# An antibody Fv against trans-2,3-dihydro-3-hydroxyanthranilate isomerase

The starting design was an antibody Fv lying across the loops, a short helix and a neighbouring strand of its target, trans-2,3-dihydro-3-hydroxyanthranilate isomerase from Actinomycetota. All structures and binding effects described here were computed, not measured.

Target sequence: MRVDIAWWDLDGTSATIDALRTHLRDGAAGPWAEVPGLRLKFWMADRDRNRWGAVMLWENDRPAELPPNLAAGLIGHPPNHRMSFEIEATVEGRYSHPGLDGLGPALET

Starting design: VH: QVQLQESGPGLVKPSQTLSLTCSFSGFSLSTEGELVGWIRQPSGKGLEWLAHIYSDDAKAYNPSLKSRLTISKDTSKNQVSLKITSVTAADTAVYFCARIREDLRAFDSWGQGTLVTVSS VL: DIQMTQSTSSLSASVGDRVTITCRASQSLSVFLNWYQQKPGKAVKLLIYWASKLESGVPSRFSGSGSGTDYTLTISSLQQEDFATYFCQQGYSYPFTFGQGTKLEIK

In silico complex, binder last:
């Protein structure tokens, strides 16, 4: 399993968290539900630091054909920060679904 | 300075495999977010995207041609190759390789193209 | 597949003219629309990405506008070197597709 993390510093851009939230609500999230191997994607914001981002959890390697990064086009540049990691272990919390517990090479037999 | 150059056979007989090589300089496929792909232009027709390849070896193919296409890379040689099997006269075109910036989804640097003719 | 239509295949103009080239998509692209210049025997050149962002090294007389399905490339004061064929391309969804081109010729 892999995790991809990307975010923007929105300072100096015309983009706002409220505008990005509106685009997400208006259907920008929908195409991601059809992506093979995507276990979870969530979008995140930090109003105090004026940041927008997303995290993607992949079953395996990410597929080559993804929906466009709509936020990049709307903000007017690629993410300021990108990181990719192999997942070593997972644990599901009290309110999670059972499909995500015990994954990763550190916990799998 | 980014430069790309295509090389190919010039002439290919029907039913054979067409092999193309893109040699590039000024960037590396080891850089995340930079891709190399292939576009063709049949005579008197528009441009058609064929395939591209990522630094992590992920591959995207035009579905209308996917069964006949194979893209591969040699990162140490700064080369990307494309094979097209079972060619016909419809595969006669100028073939371009280009760099793609992933988030832009645009072909920002192109080679000059190489003509491939499929003829008996 | 997203179809890209450039309704004008050929356009005649003079040096100094303001020229507008249009492109229509069969569905919304958000802003994932790019413009290219092609001259015979030369490498294709990216001019505009994300509908309106000018690629580095491209003269400021080139500009792009539009969103959704309708897009425009504008050359504010045509120069001798601008006579070429211009293509739009969508990067919204796979397969990436191109318009058929608009050839800009000397009047």
């Amino acid at each position: 399993m892999r995790v991809d993390i990307a975010w923007w510093d929105l300072d100096g851009t015309s983009a706002t968290i409220d505008a990005l939230r509106t685009h997400l609500r208006d259907g920008a999230a929908g195409p991601w539900a059809e992506v093979p191997g995507l276990r979870l994607k969530f979008w995140m914001a930090d109003r105090d630091r004026n940041r927008w981002g997303a995290v993607m959890l992949w079953e395996n390697d990410r597929p080559a054909e993804l929906p466009p990064n709509l936020a990049a086009g709307l903000i007017g540049h690629p993410p300021n920060h990108r990181m990719s990691f192999e997942i070593e272990a997972t644990v599901e919390g009290r309110y999670s679904h059972p499909g995500l517990d015990g994954l990763g090479p550190a916990l799998e037999t | 300075q980014v430069q790309l150059q295509e090389s190919g056979p010039g002439l290919v007989k029907p039913s054979q495999t067409l092999s193309l090589t893109c040699s590039f300089s000024g960037f590396s496929l080891s850089t995340e977010g930079e891709l190399v792909g292939w576009i063709r232009q049949p005579s008197g027709k528009g441009l058609e995207w064929l395939a591209h390849i990522y630094s992590d070896d992920a591959k995207a193919y035009n579905p209308s041609l996917k069964s006949r296409l194979t893209i591969s890379k040699d990162t140490s040689k700064n080369q990307v190759s494309l094979k097209i099997t079972s060619v016909t006269a419809a595969d006669t075109a100028v073939y371009f390789c280009a760099r793609i910036r992933e988030d832009l989804r645009a072909f920002d640097s192109w080679g000059q193209g190489t003509l491939v003719t499929v003829s008996s | 597949d997203i179809q890209m239509t450039q309704s004008t295949s050929s356009l005649s103009a003079s040096v100094g003219d303001r020229v507008t080239i249009t492109c229509r998509a069969s569905q919304s692209l958000s802003v994932f629309l790019n413009w290219y210049q092609q001259k015979p025997g030369k490498a294709v050149k990216l001019l505009i990405y994300w509908a309106s962002k000018l690629e580095s090294g491209v003269p400021s007389r080139f500009s792009g506008s539009g969103s959704g399905t309708d897009y425009t490339l504008t050359i504010s004061s045509l120069q001798q070197e601008d006579f070429a064929t211009y293509f739009c391309q969508q990067g919204y969804s796979y397969p990436f597709t191109f318009g058929q081109g608009t050839k800009l010729e000397i009047k």

Numbering is sequential along each chain and follows no antibody scheme. Binder residues are labelled heavy or light.

Heavy Glu102 and Asp103 formed salt bridges with target Arg62 and Arg82, respectively, while heavy Arg105 hydrogen-bonded to the backbone of target Leu66 and Pro67. The light chain supplied aromatic surfaces: light Phe32 and Tyr92 met target Pro68, and light Trp50 covered much of the target stretch from Ala72 to Pro78.

## 1. Heavy Y54H/A60L and light S30I

Heavy Y54H/A60L with light S30I ranked about level with the starting design, which remained the running best. Light Ile30 gained nonpolar contact with target Leu70 and Leu74, but heavy His54 gave up tyrosine's packing on target Arg62 and its hydrogen bond to the Ala64 backbone. Heavy Leu60 met target Glu65, as alanine had. Gains and losses may have cancelled.

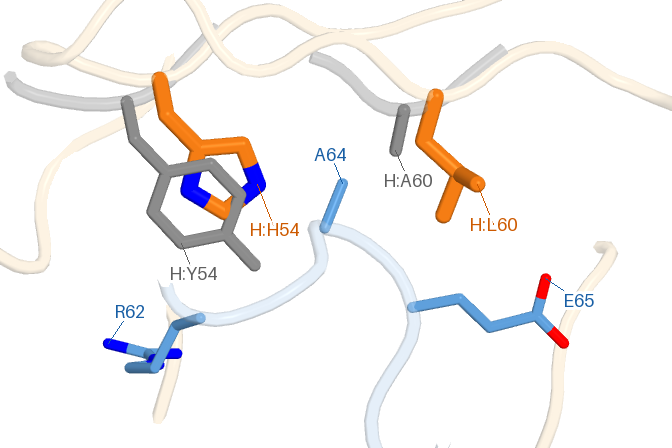
Heavy Y54H/A60L beside target Arg62, Ala64 and Glu65, with old side chains gray, new ones orange and target residues blue. Here and below, any dashes link polar atoms that lie close in one sampled model; the discussion ignores those that don't recur across predictions.

## 2. Heavy Y54F/R101D and light S30F

The calculation favored heavy Y54F/R101D with light S30F, and all three were carried forward. Where serine had grazed target Leu70, light Phe30 lay against target His23, Leu70 and Leu74. Heavy Phe54 kept tyrosine's packing without its hydrogen bond. Heavy Asp101 only brushed target Pro78, but replaced a positive charge with a negative one at a site bearing two arginines. Either nonpolar coverage or charge could have helped.

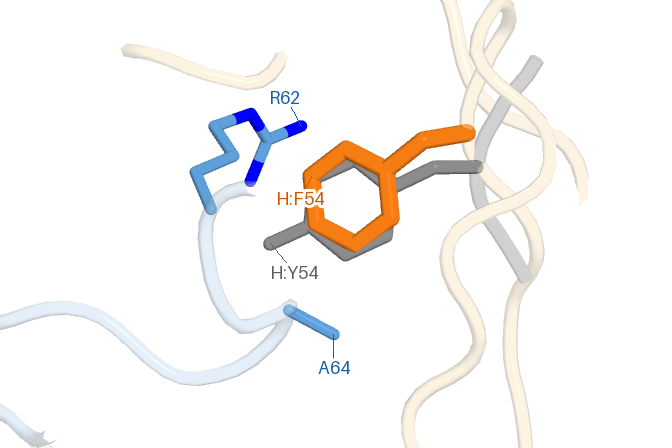
Heavy Y54F beside target Arg62 and Ala64.

## 3. Heavy K59M/R105V and light Y94H

Heavy K59M/R105V with light Y94H ranked far worse than the running best. Heavy Val105 lost arginine's hydrogen bonds to the backbone of target Leu66 and Pro67, along with its packing on Pro68. Contacts at the other two positions were unchanged, so the likeliest cause was valine, whose short side chain cannot donate hydrogen bonds.

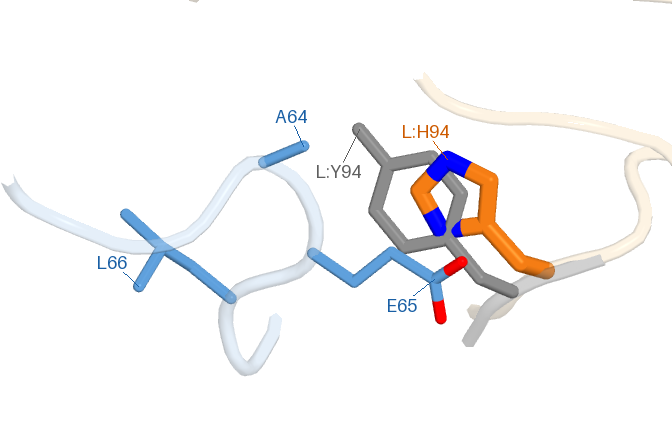
Light Y94H near target Ala64, Glu65 and Leu66.

## 4. Heavy R105Y

The single mutation heavy R105Y underperformed in silico. Tyrosine merely skimmed target Ala64 and replaced neither backbone hydrogen bond. This isolated the value of heavy Arg105, whose long reach and multiple donors probably suited the loop's carbonyl oxygens.

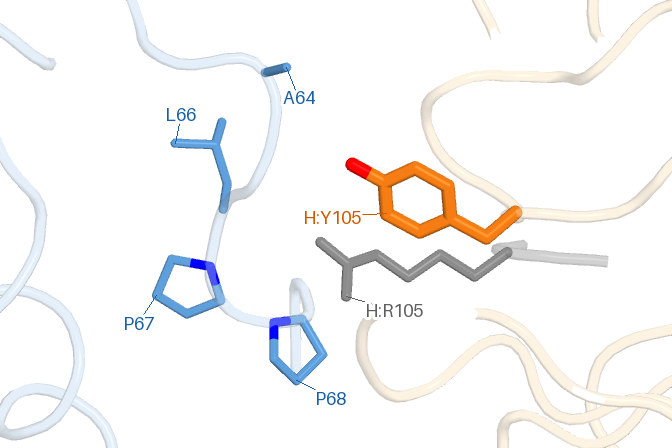
Heavy R105Y with target Ala64, Leu66, Pro67 and Pro68.

## 5. Heavy E32L

Heavy E32L outperformed the running best in silico and was kept. Glutamate had hardly reached the target strand, whereas leucine settled against its Arg82, Met83 and Ser84. Heavy Asp101 also gained a salt bridge to target Arg82 and packing on Pro78. Despite the arginine's charge, this part of the strand apparently suited a nonpolar partner, with acids elsewhere supplying the countercharge.

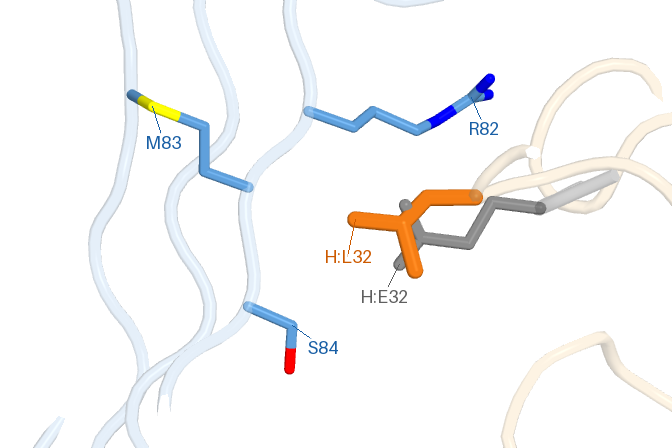
Heavy E32L beside target Arg82, Met83 and Ser84.

## 6. Light F96L

Light F96L left the ranking essentially unchanged and was not adopted. Neither phenylalanine nor leucine made lasting contact with the target, consistent with the lack of effect.

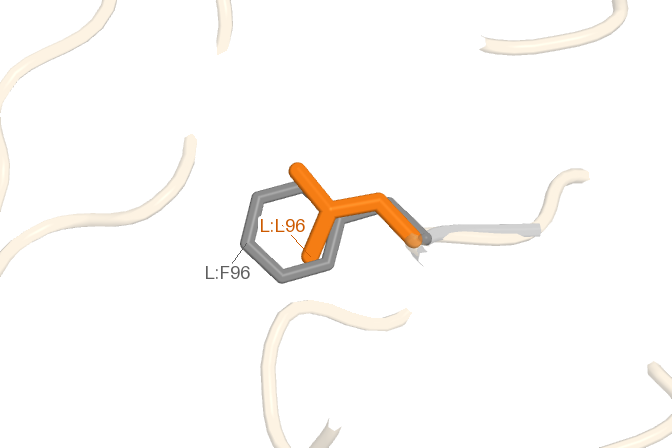
Light F96L, with no target residue close enough to be drawn.

## 7. Heavy L32N/F54R and light F30L

Heavy L32N/F54R with light F30L was disfavored by the calculation. Polar heavy Asn32 left the target strand, and light Leu30 no longer reached target His23. Heavy Arg54 bonded to the backbone of target Arg62 and Pro63 but brought like charge beside that arginine. Salt bridges from heavy Asp56 and Asp101 also vanished. Any of these changes could have contributed.

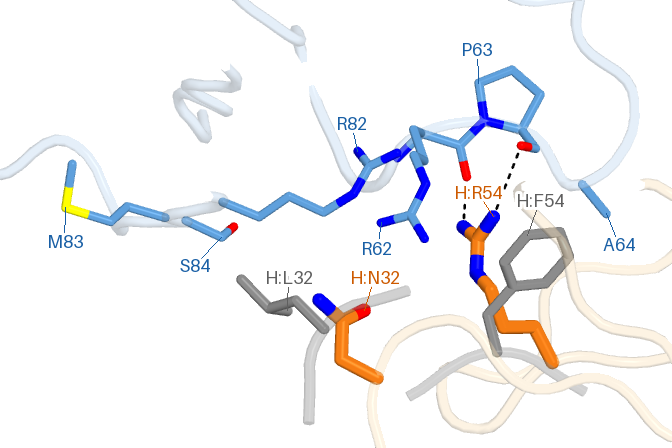
Heavy L32N/F54R with target Arg62 to Ala64 and Arg82 to Ser84.

## 8. Heavy D108E

The calculation was indifferent to heavy D108E, and the running best stood. The mutation lengthened an acidic side chain by one carbon, but neither version steadily engaged the target.

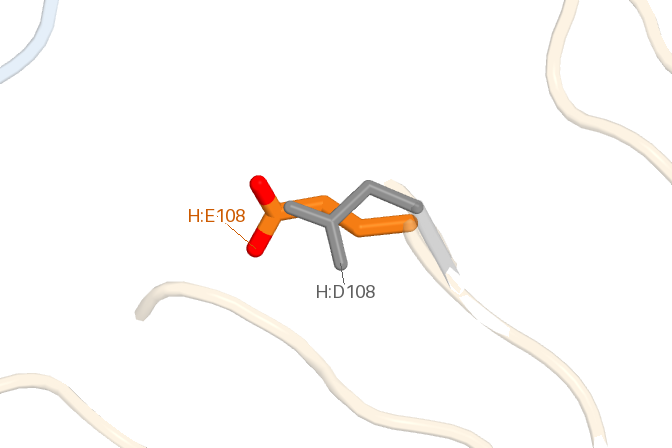
Heavy D108E, with no target residue near enough to appear.

## 9. Heavy D103P/R105K and light F30Y

Combining heavy D103P/R105K with light F30Y gave a design that ranked worse. Heavy Pro103 made a backbone hydrogen bond with target Asn69 but forfeited the salt bridge to Arg82. Heavy Lys105 kept the hydrogen bond to target Leu66 but not to Pro67. Light Tyr30 bonded to target His23 and left Leu70 and Leu74 for Asp26 to Ala28. The whole pose shifted and heavy Leu32 came off the strand, so the new bonds apparently did not repay the losses.

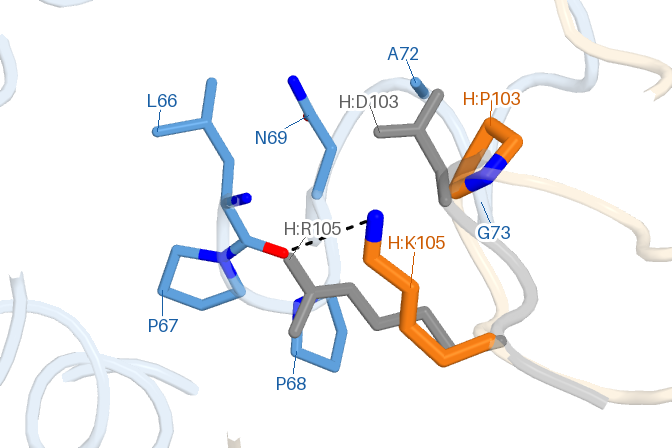
Heavy D103P/R105K near target Leu66 to Asn69, Ala72 and Gly73, with the old binder laid onto the new pose.

## 10. Heavy L32R/D101V and light W50R

Heavy L32R/D101V with light W50R was strongly disfavored by the calculation. The binder could not be placed reliably, so no new contacts could explain the result. The mutations removed two packing side chains and an acidic partner of target Arg82, while adding positive charges that plausibly sat badly near the target's arginines.

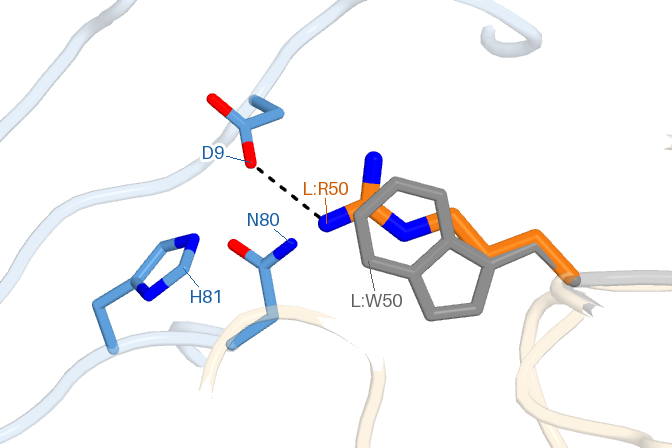
Light W50R with target Asp9, Asn80 and His81, the old binder overlaid on the new pose.

## 11. Heavy I100S and light K53N/F96L

Heavy I100S with light K53N/F96L ranked better and became the running best. Light Asn53 touched target Gly76 less than lysine had, while light Tyr49, a framework residue, gained a hydrogen bond to that glycine's backbone. Light Phe30 and Phe32 both added packing on target Gly73, although heavy Arg105 lost its packing on target Pro68.

Neither heavy position 100 nor light position 96 held a target contact before or after, and light F96L alone had been neutral. The benefit may have come indirectly, through resettled neighbours, and could not be assigned to one mutation.

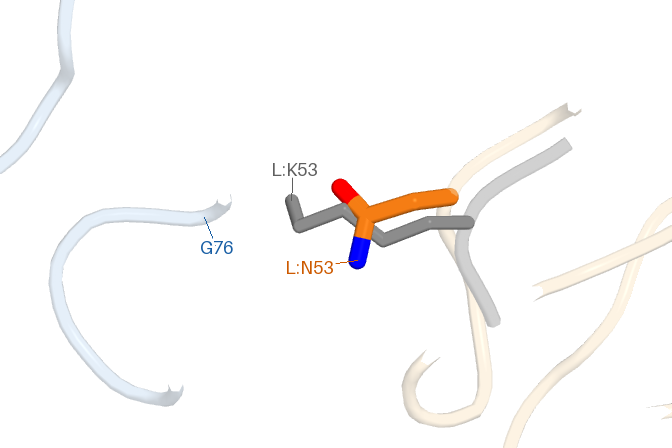
Light K53N beside target Gly76.

## 12. Heavy G33R/Y61N and light F32W

Heavy G33R/Y61N with light F32W underperformed by a wide margin in silico. Replacing a glycine that scarcely met the target, heavy Arg33 paired with target Asp4 but pressed against Arg62 and Arg82. Those arginines lost their salt bridges to heavy Glu102 and Asp101, suggesting a disrupted charge network. Light Trp32 traded target Gly73 for Asn69, and heavy position 61 stayed peripheral.

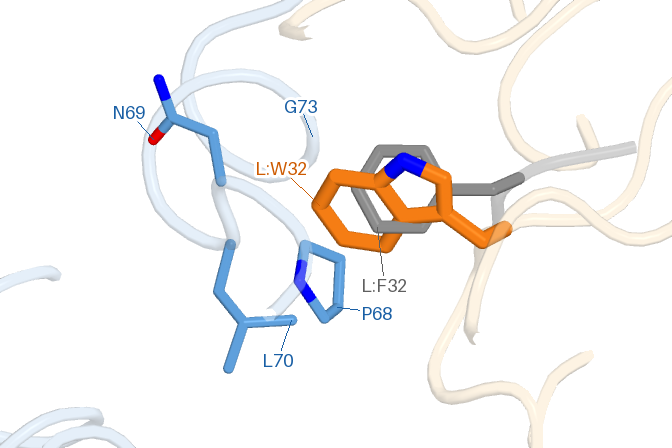
Light F32W with target Pro68, Asn69, Leu70 and Gly73.

## 13. Heavy L32I

With heavy L32I the design ranked about the same, so leucine stayed. Isoleucine covered the same target residues, Arg82 to Ser84, suggesting that aliphatic bulk mattered more than its branching. A new salt bridge from heavy Asp56 to target Arg2 brought no evident advantage.

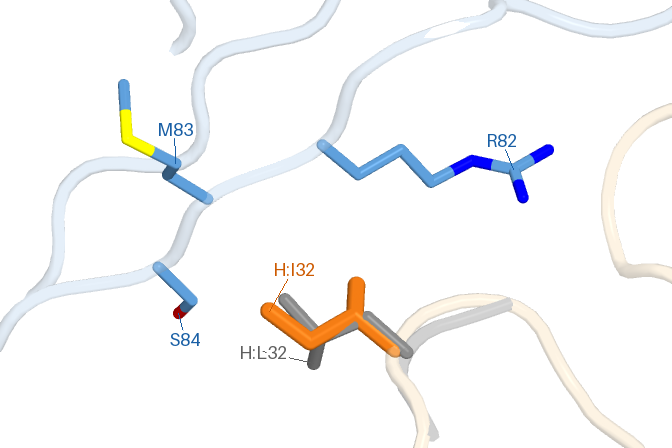
Heavy L32I against target Arg82, Met83 and Ser84.

## 14. Heavy D56E/D101E and light F32M

The calculation disfavored heavy D56E/D101E with light F32M. Both longer acids kept their salt bridges, though heavy Glu56 approached the like charge of target Asp4. Light Met32 only grazed target Pro68 and Leu70, and light Phe30 lost target His23, Gly73 and Leu74. A flexible chain may have been a poor substitute for the flat ring at light position 32.

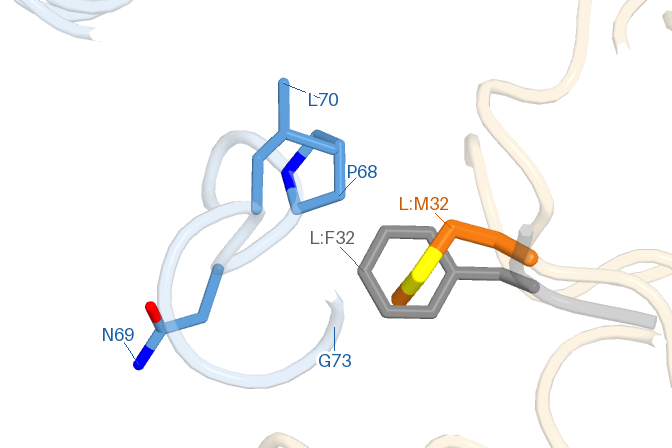
Light F32M near target Pro68, Asn69, Leu70 and Gly73.

## 15. Heavy L32E/L35G/D101F

Heavy L32E/L35G/D101F ranked far below the running best. Heavy Phe101 still packed on target Pro78 but could not form the salt bridge to Arg82. Heavy Glu32 retained the strand contacts this time, perhaps at the cost of partly burying a charge. Heavy position 35 had no steady target contact in either form, though glycine could have loosened its loop. The contacts only partly explained so large a fall.

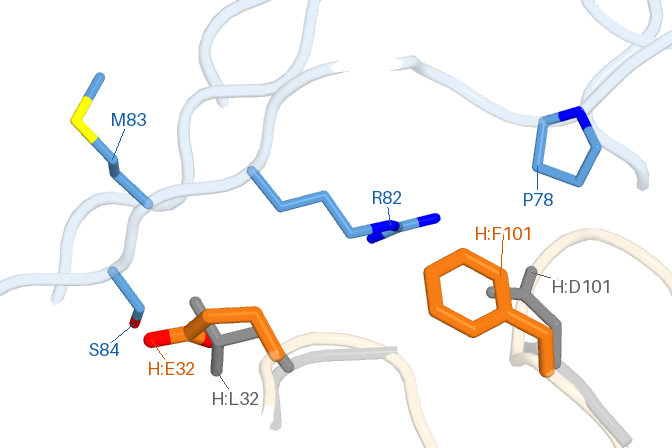
Heavy L32E/D101F with target Pro78 and Arg82 to Ser84.

## 16. Heavy A58D/E102Q and light Y92F

In silico, heavy A58D/E102Q with light Y92F greatly underperformed. Heavy Gln102 reduced the salt bridge with target Arg62 to a hydrogen bond. Heavy Asp58 gained a bond to the backbone of target Ala64, but put a charge where a methyl group had packed. Light Phe92 stayed on target Pro68. The lost ion pair and the cost of stripping water from aspartate were both plausible causes.

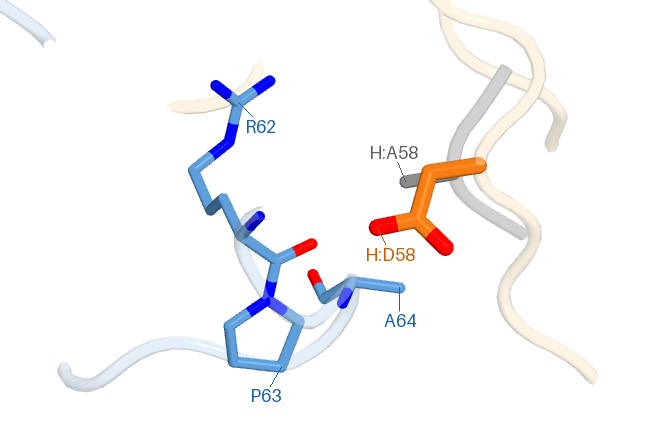
Heavy A58D beside target Arg62, Pro63 and Ala64.

## 17. Heavy L32E/D101R and light F30S

Heavy L32E/D101R with light F30S, which restored three starting residues, ranked far worse. Heavy Glu32 kept only target Arg82 of its strand contacts and lay near the like charge of target Asp4. Heavy Arg101 lost target Pro78 and Arg82, and light Ser30 made only glancing contact with target Leu70. The result supported the three earlier mutations as a group.

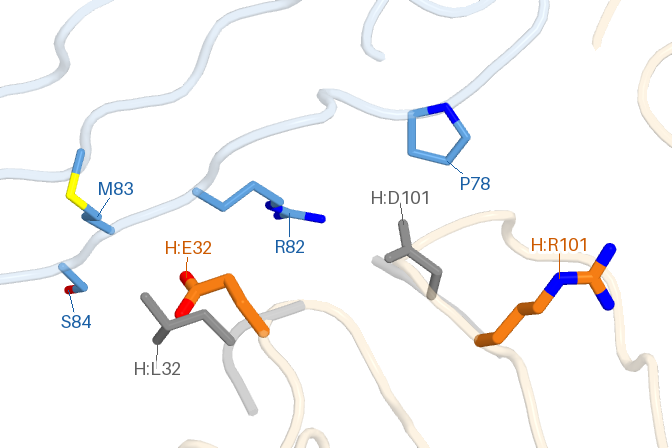
Heavy L32E/D101R with target Pro78 and Arg82 to Ser84.

## The final design and what the target favored

The best design overall came from step 11 and ranked far better than the start, with a confidently predicted interface. It carried heavy E32L/Y54F/I100S/R101D and light S30F/K53N/F96L.

Final design: VH: QVQLQESGPGLVKPSQTLSLTCSFSGFSLSTLGELVGWIRQPSGKGLEWLAHIFSDDAKAYNPSLKSRLTISKDTSKNQVSLKITSVTAADTAVYFCARSDEDLRAFDSWGQGTLVTVSS VL: DIQMTQSTSSLSASVGDRVTITCRASQSLFVFLNWYQQKPGKAVKLLIYWASNLESGVPSRFSGSGSGTDYTLTISSLQQEDFATYFCQQGYSYPLTFGQGTKLEIK

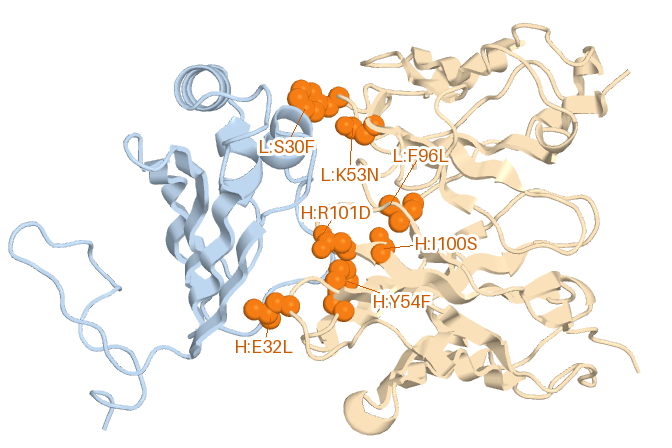
The whole final complex, with the target pale blue, the binder pale orange and side chains that differ from the start as orange spheres.

The predictions favored acids around the site's two arginines: heavy Asp56 and Glu102 for target Arg62, and heavy Asp101 and Asp103 for target Arg82. They favored arginine at heavy position 105, donating hydrogen bonds to the backbone of target Leu66 and Pro67, and leucine or isoleucine at heavy position 32, against the strand. These last two preferences were the clearest, because single mutations tested them.

On the light chain, the preferred designs spread the aromatic rings of Phe30, Phe32 and Trp50 over the target's prolines, leucines and glycines between Pro68 and Pro78. Judging mostly from combined mutations, the predictions argued against shrinking or removing those rings, neutralizing the interface acids, and placing new positive charge beside target Arg62 or Arg82.